User: The target is Ypar15.

Target sequence: MSRVITLLALLLIPSLTNAESACELPEHLCKAQSEYERADKDLNETYQKIIAKIKSGDFDDGLVSRVEITESLRESQRSWLKFKQDNCSAYYKLYSGGTSRNGDLMACQSEMTIERTNFLKATYIELKVIGI

Starting minibinder: QNDDEDDETFQDSAAVLPPDQAAHMRQLRQQNPGLTSFETQMAHMLTYYMGEDLARAYIRQVRRRKQ

A model of the two together, with the target as the first chain:
């Protein structure tokens, strides 16, 4: 009884909530922000998955300890994060004055995050040799 | 402070920003309880590059999604 009433109450107030149009940014920024948020989630999940693989012993047959692998990965991630911020700041300054520059900044952040995720997956999960 | 450090902190942009920007991110989190690291970084980026009005609009959007 109460659960049915609750569902009907939700249906009766959609016009008051604007539930599906929750983005308050200009539309092109909404899309760019959403893409960047998804990319960030994917990177965090990939990173945590790799940490779990190290802690479970997936790399124990190598000559390098779990601590050394983890610390090197942490350092690479911090260096990459700093590089992403500096790189996208430089990219933003290149397009100063353009009306698309705000969306382009978010796209820079998102694209670098996607590329980082792809590298981490290939290197630590798929164990592909990325030798060029 | 960094024994087996919280691995989520590697995504915290405050750790790699100049001190004034890191302080701004801490202020944003204090003024807006419940923001994630990403949401705080997004609000900071909007303020720093695009203006406070867009940052406030984003924060309103985030708060509605968490309600």
């Amino acid at each position: 009884m109460s659960r049915v009433i609750t569902l009907l109450a939700l249906l009766l107030i959609p016009s008051l909530t604007n539930a599906e149009s929750a983005c308050e940014l200009p539309e092109h920024l909404c899309k760019a922000q959403s893409e960047y948020e998804r990319a960030d989630k994917d990177l965090n999940e990939t990173y945590q998955k790799i940490i779990a693989k190290i802690k479970s012993g997936d790399f124990d047959d190598g000559l390098v300890s779990r601590v050394e692998i983890t610390e090197s990965l942490r350092e690479s991630q911090r260096s990459w994060l700093k590089f992403k911020q500096d790189n996208c700041s430089a990219y933003y300054k290149l397009y100063s004055g353009g009306t698309s520059r705000n969306g382009d900044l978010m796209a820079c952040q998102s694209e670098m995050t996607i590329e980082r995720t792809n590298f981490l997956k290939a290197t630590y999960i798929e164990l592909k040799v990325i030798g060029i | 402070q960094n024994d087996d450090e919280d691995d989520e902190t590697f995504q915290d942009s405050a750790a790699v920003l100049p001190p004034d920007q890191a302080a701004h991110m801490r202020q944003l989190r204090q003024q807006n309880p419940g923001l994630t690291s990403f949401e705080t970084q997004m609000a900071h980026m909007l303020t720093y590059y695009m203006g406070e009005d867009l940052a406030r609009a984003y924060i309103r959007q985030v708060r509605r999604r968490k309600q």

Model: Every structure and binding outcome discussed here is computed, not measured.

User: What does Q11->A/Y49->L/R64->K do to the binder?

Model: It makes binding far less likely, by the model. Binder Y49 originally hydrogen-bonds with target S89 and Y92 and rests against Y92 and L105, while binder R64 pairs with target E24. The variant cannot be placed reliably. Losing the tyrosine is a plausible cause, though not an isolated one.

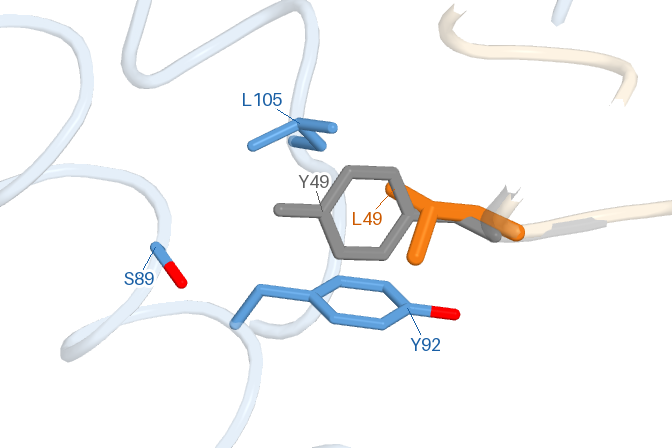
Y49->L beside target S89, Y92 and L105, with the old side chain gray, the new one orange and target residues blue. Each close-up shows one of several predicted models, with close polar atoms joined by dashes; the text goes by what most predictions agree on, which may be fewer bonds.

User: And A57->M/R60->P?

Model: Predicted affinity decreases sharply. Methionine extends the contact at target E24 to L25, but proline removes a salt bridge to E24 and probably distorts binder helix 4.

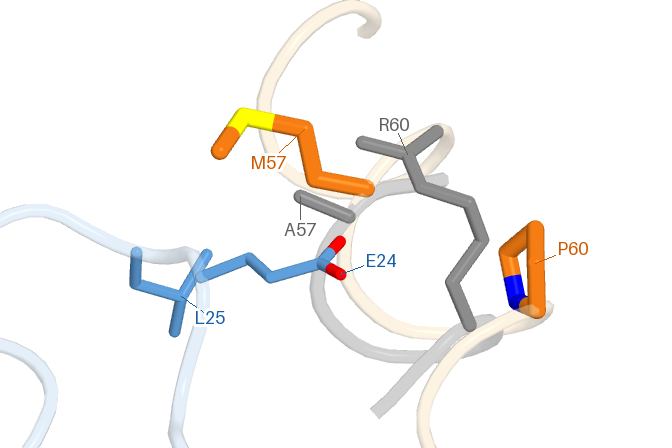
A57->M/R60->P near target E24 and L25.

User: What about Q1->M/Q41->H/A55->G?

Model: This variant is predicted to bind better and becomes the template, the design that further edits build on. Histidine keeps glutamine's hydrogen bond to target Y36 and adds packing against it, which may explain the gain. The other edited positions make no lasting contact, and binder Y49 loses its bond to target S89.

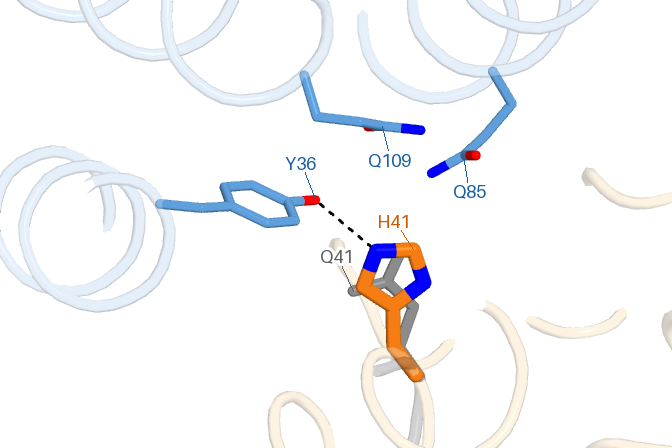
Q41->H with target Y36, Q85 and Q109.

User: How does V16->L/A57->P/Q61->R fare?

Model: It scores far below the template. Leucine loses valine's contact with target L81, and arginine trades a hydrogen bond to the target's E24 backbone for one to Q33. The binder shifts, and its Q11 loses hydrogen bonds to target Y36, D40 and K84. Proline may again disturb helix 4.

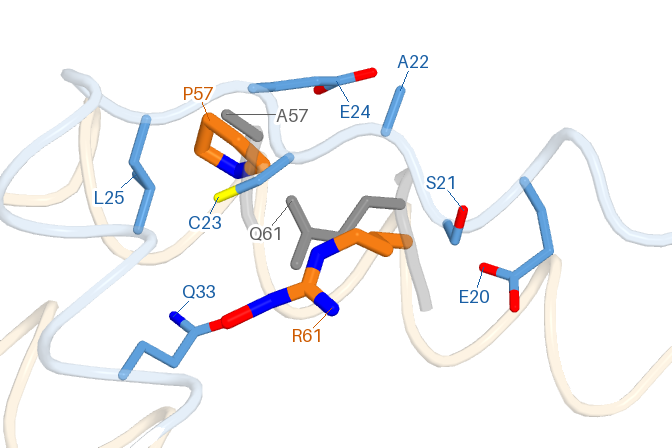
Q61->R/A57->P near target C23, E24, L25 and Q33.

User: What happens with F10->Y/M50->A/A57->V?

Model: It is predicted to bind more weakly. Binder position 10 leaves target Y47, Q77 and R78 for L81, and alanine is too short to replace methionine against target N102 and M106. Valine's added contact with target E24 and L25 apparently cannot compensate.

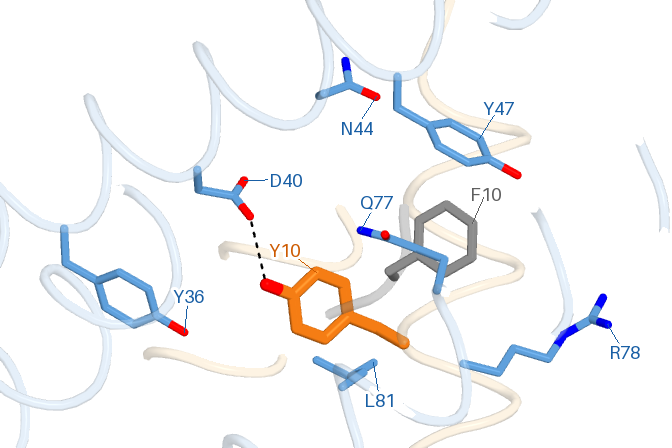
F10->Y among target Y47, Q77, R78 and L81.

User: And F10->M/A57->N/R64->V?

Model: Predicted affinity decreases. Methionine also abandons the phenylalanine's site for target L81. Asparagine gains a hydrogen bond to target E24, but valine gives up a salt bridge to it, possibly a poor exchange.

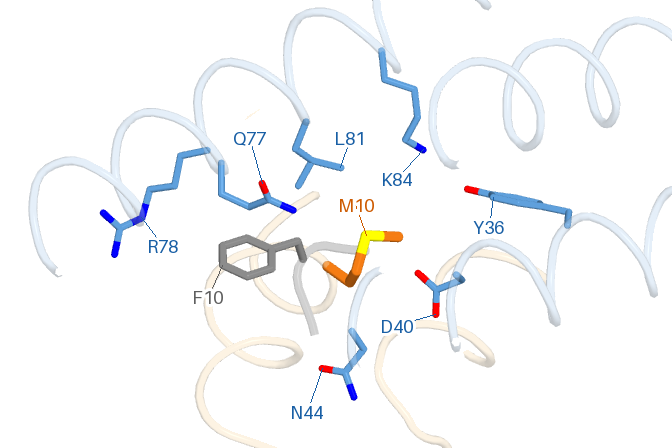
F10->M with target Q77, R78 and L81.

User: What about E5->Q/D7->E/F38->R?

Model: The variant is predicted to bind much worse. Binder F38 lies against target Y36, E37 and D40, whereas arginine forms a salt bridge with D40 and a hydrogen bond with N44 as the binder moves. The other edited positions have little contact, so the ring's packing seems worth more than the new polar bonds.

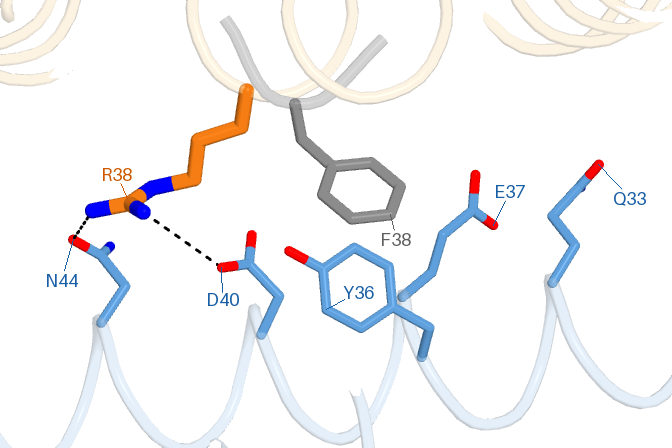
F38->R near target Y36, E37, D40 and N44.

User: How does F38->L/R64->M/R65->E compare?

Model: By the model, it is much less likely to bind, and no dependable complex emerges. The edits remove the same ring along with the positive partners of target E24 and E37. The new glutamate could also repel E37.

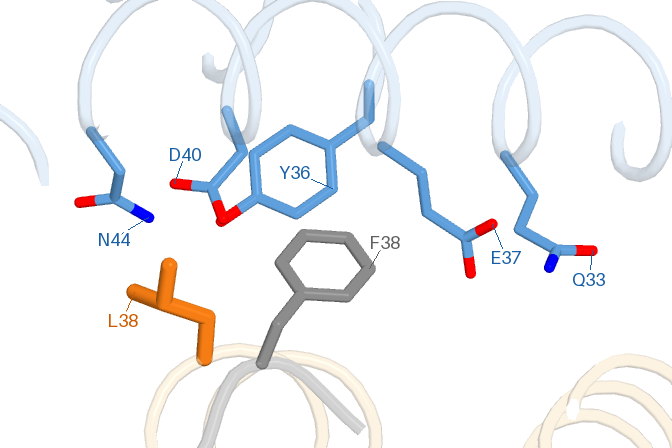
F38->L beside target Y36, E37 and D40.

User: And L46->Q/Y49->R/L54->I?

Model: This scores far below the template, with its placement uncertain. In the template, binder L46, Y49 and L54 cover target L25, P26, Y92, L105 and M106. Glutamine and arginine probably suit that largely hydrophobic surface poorly.

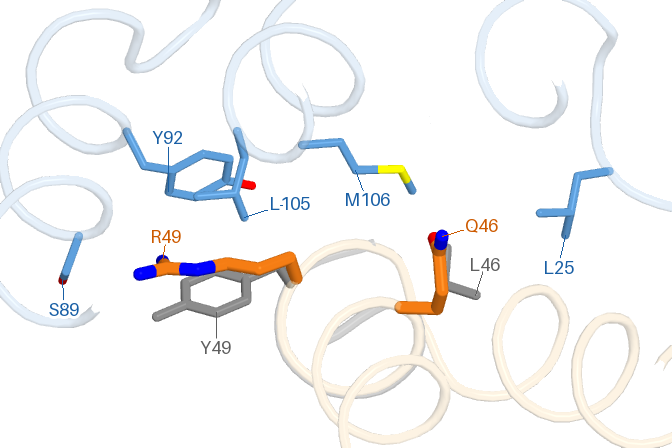
Y49->R/L46->Q laid onto the template's pose, with target L25, Y92, L105 and M106.

User: What does V16->M/A57->D/Q61->Y do?

Model: Predicted affinity decreases greatly. Aspartate puts a negative charge beside target E24, and tyrosine touches target A22 and C23 but loses glutamine's bond to the E24 backbone. Methionine keeps only target K82, losing L81, and the binder repositions. Charge repulsion may be part of the cost.

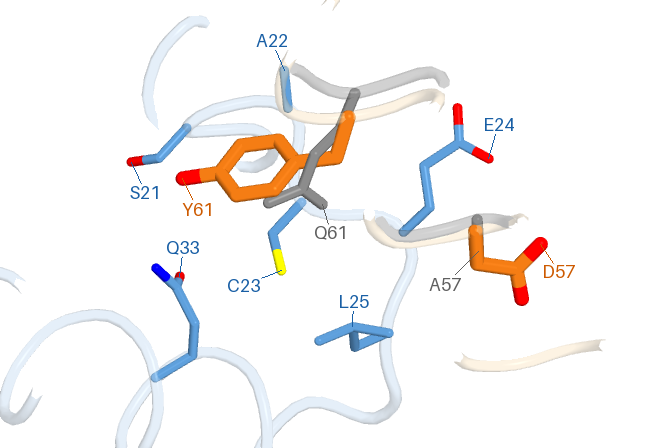
Q61->Y/A57->D near target A22, C23 and E24.

User: What about L17->Q/L54->W/R60->Q?

Model: It is predicted to bind far more weakly. Binder position 17 still meets target Q85, and position 54 still meets target L25 and P26, but the salt bridge from position 60 to target E24 disappears. The missing charge or tryptophan's bulk could be responsible.

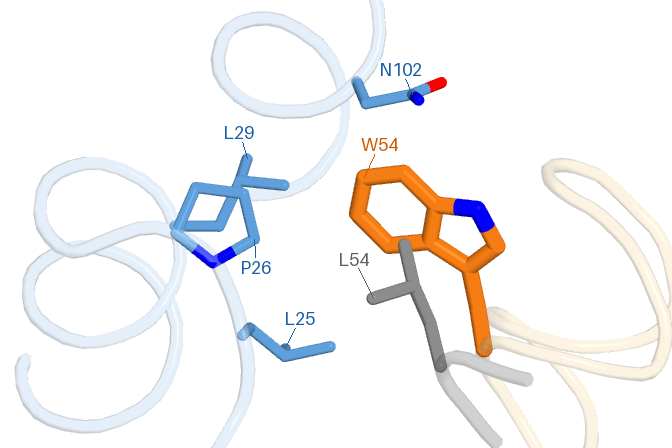
L54->W beside target L25 and P26.

User: And S13->L/L17->N/R64->K?

Model: Predicted affinity increases, and all three edits enter the template. Asparagine turns packing against target Q85 into a hydrogen bond, lysine preserves the salt bridge to target E24, and binder position 13 still only grazes target L81. Binder D12 gains a salt bridge to target R78. The new polar contacts may help, and binder Q11's hydrogen bonds, lost here, appear dispensable.

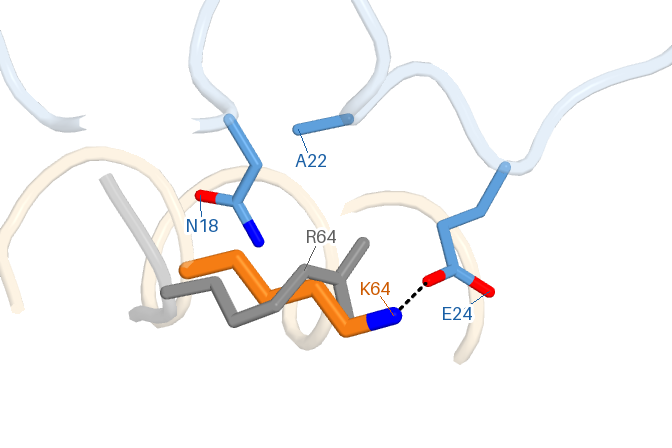
R64->K with target N18, A22 and E24.

User: How does A57->W/R60->Q/K66->V fare?

Model: The model finds it far less likely to bind and gives it no trustworthy position. Tryptophan may crowd target E24 where alanine fits, and glutamine again removes a charge paired with that residue. Binder K66 has no stable contact to lose.

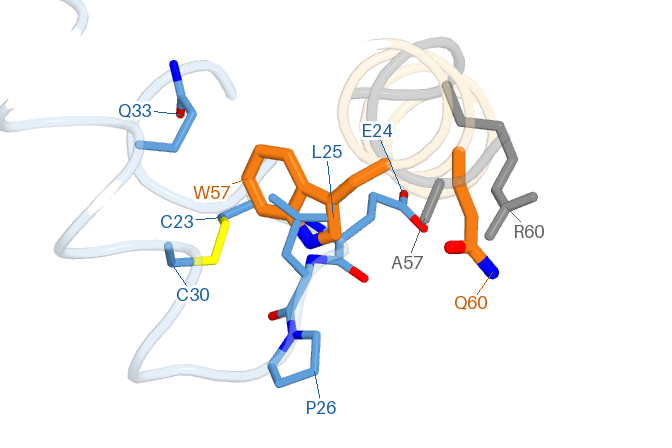
A57->W/R60->Q laid onto the template's pose, near target E24, L25 and P26.

User: What happens with Y49->D/K64->T?

Model: It is predicted to bind much worse, with no clear docking arrangement. Aspartate puts a short, charged side chain in place of the ring against target Y92 and L105, while threonine cannot form lysine's salt bridge to target E24. Either loss could matter.

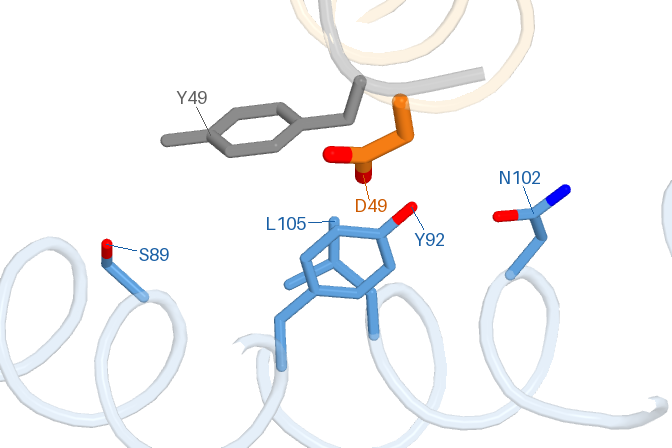
Y49->D laid onto the template's pose, with target S89, Y92 and L105.

User: And T9->Y/L46->I?

Model: This variant is predicted to bind more tightly and becomes the template. Where threonine has no lasting contact, tyrosine hydrogen-bonds to target D40 and lies against D40, N44 and L81. Isoleucine keeps target M106 but loses L25, and binder Y49 regains its bond to target S89. The added ring plausibly helps, although the edits are not separated.

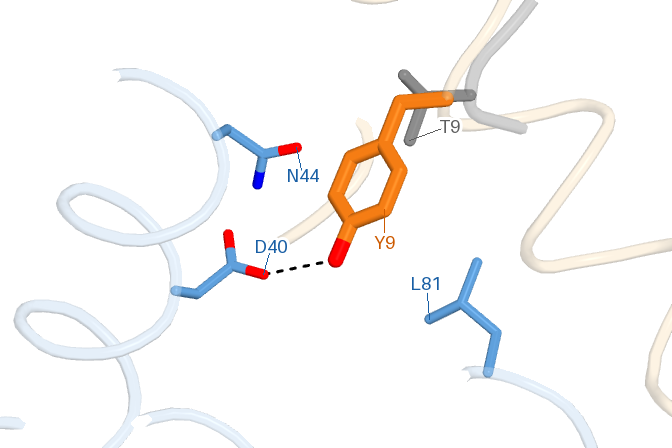
T9->Y among target D40, N44 and L81.

User: What about M1->Q/T40->L/K64->R?

Model: It scores about level with the template, which stays in place. Glutamine loses methionine's contact with target N44, binder position 40 remains off the interface, and arginine pairs with target E24 as lysine does. Either positive side chain seems to serve.

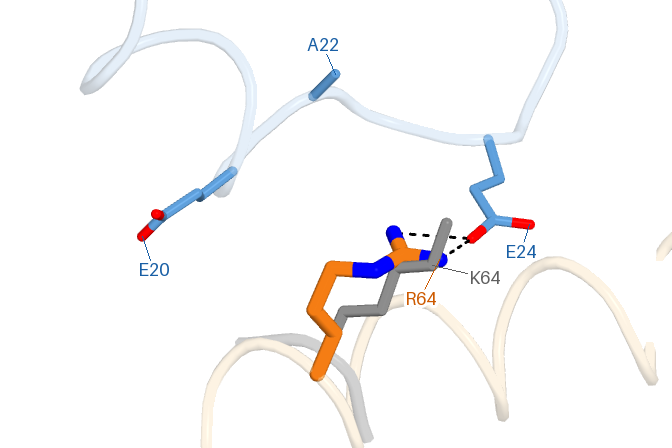
K64->R near target E20, A22 and E24.

User: Which design comes out best, and what does this target want?

Model: The best carries Q1->M/T9->Y/S13->L/L17->N/Q41->H/L46->I/A55->G/R64->K and is predicted to bind far better than the start, with a confidently modelled interface.

Its sequence: MNDDEDDEYFQDLAAVNPPDQAAHMRQLRQQNPGLTSFETHMAHMITYYMGEDLGRAYIRQVRKRKQ

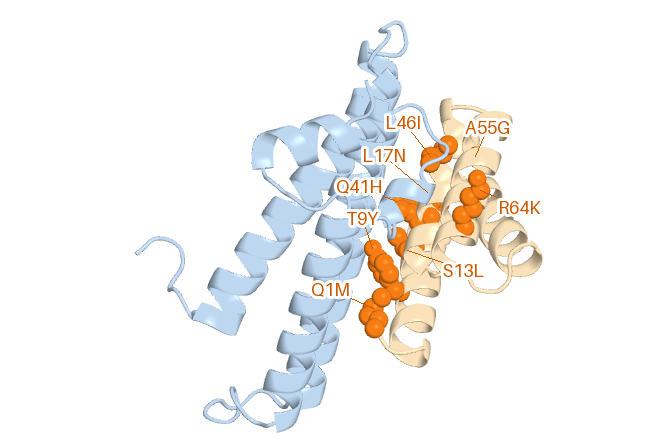
The whole complex, with the target pale blue, the binder pale orange and side chains that differ from the start as orange spheres.

The predictions favor an aromatic and hydrophobic face on binder helix 3. Binder F38, H41 and M42 gather around target Y36, while binder M45, I46, Y49 and M50 cover the patch around target Y92, L105 and M106. Rings that both pack and hydrogen-bond appear well suited, as with binder H41, Y49 and, on helix 1, Y9.

They also favor complementary charges: binder R60 and a lysine or arginine at 64 for target E24, binder R65 for target E37, and binder E8 and D12 for the basic patch of target R74 and R78. Binder Q61 adds a hydrogen bond to the target's E24 backbone.

Because the edits come in groups, what to avoid is inferred. The predictions disfavor replacing binder F10, F38, Y49, R60 or Q61, putting proline in helix 4, and placing bulky or acidic side chains at binder position 57, next to target E24.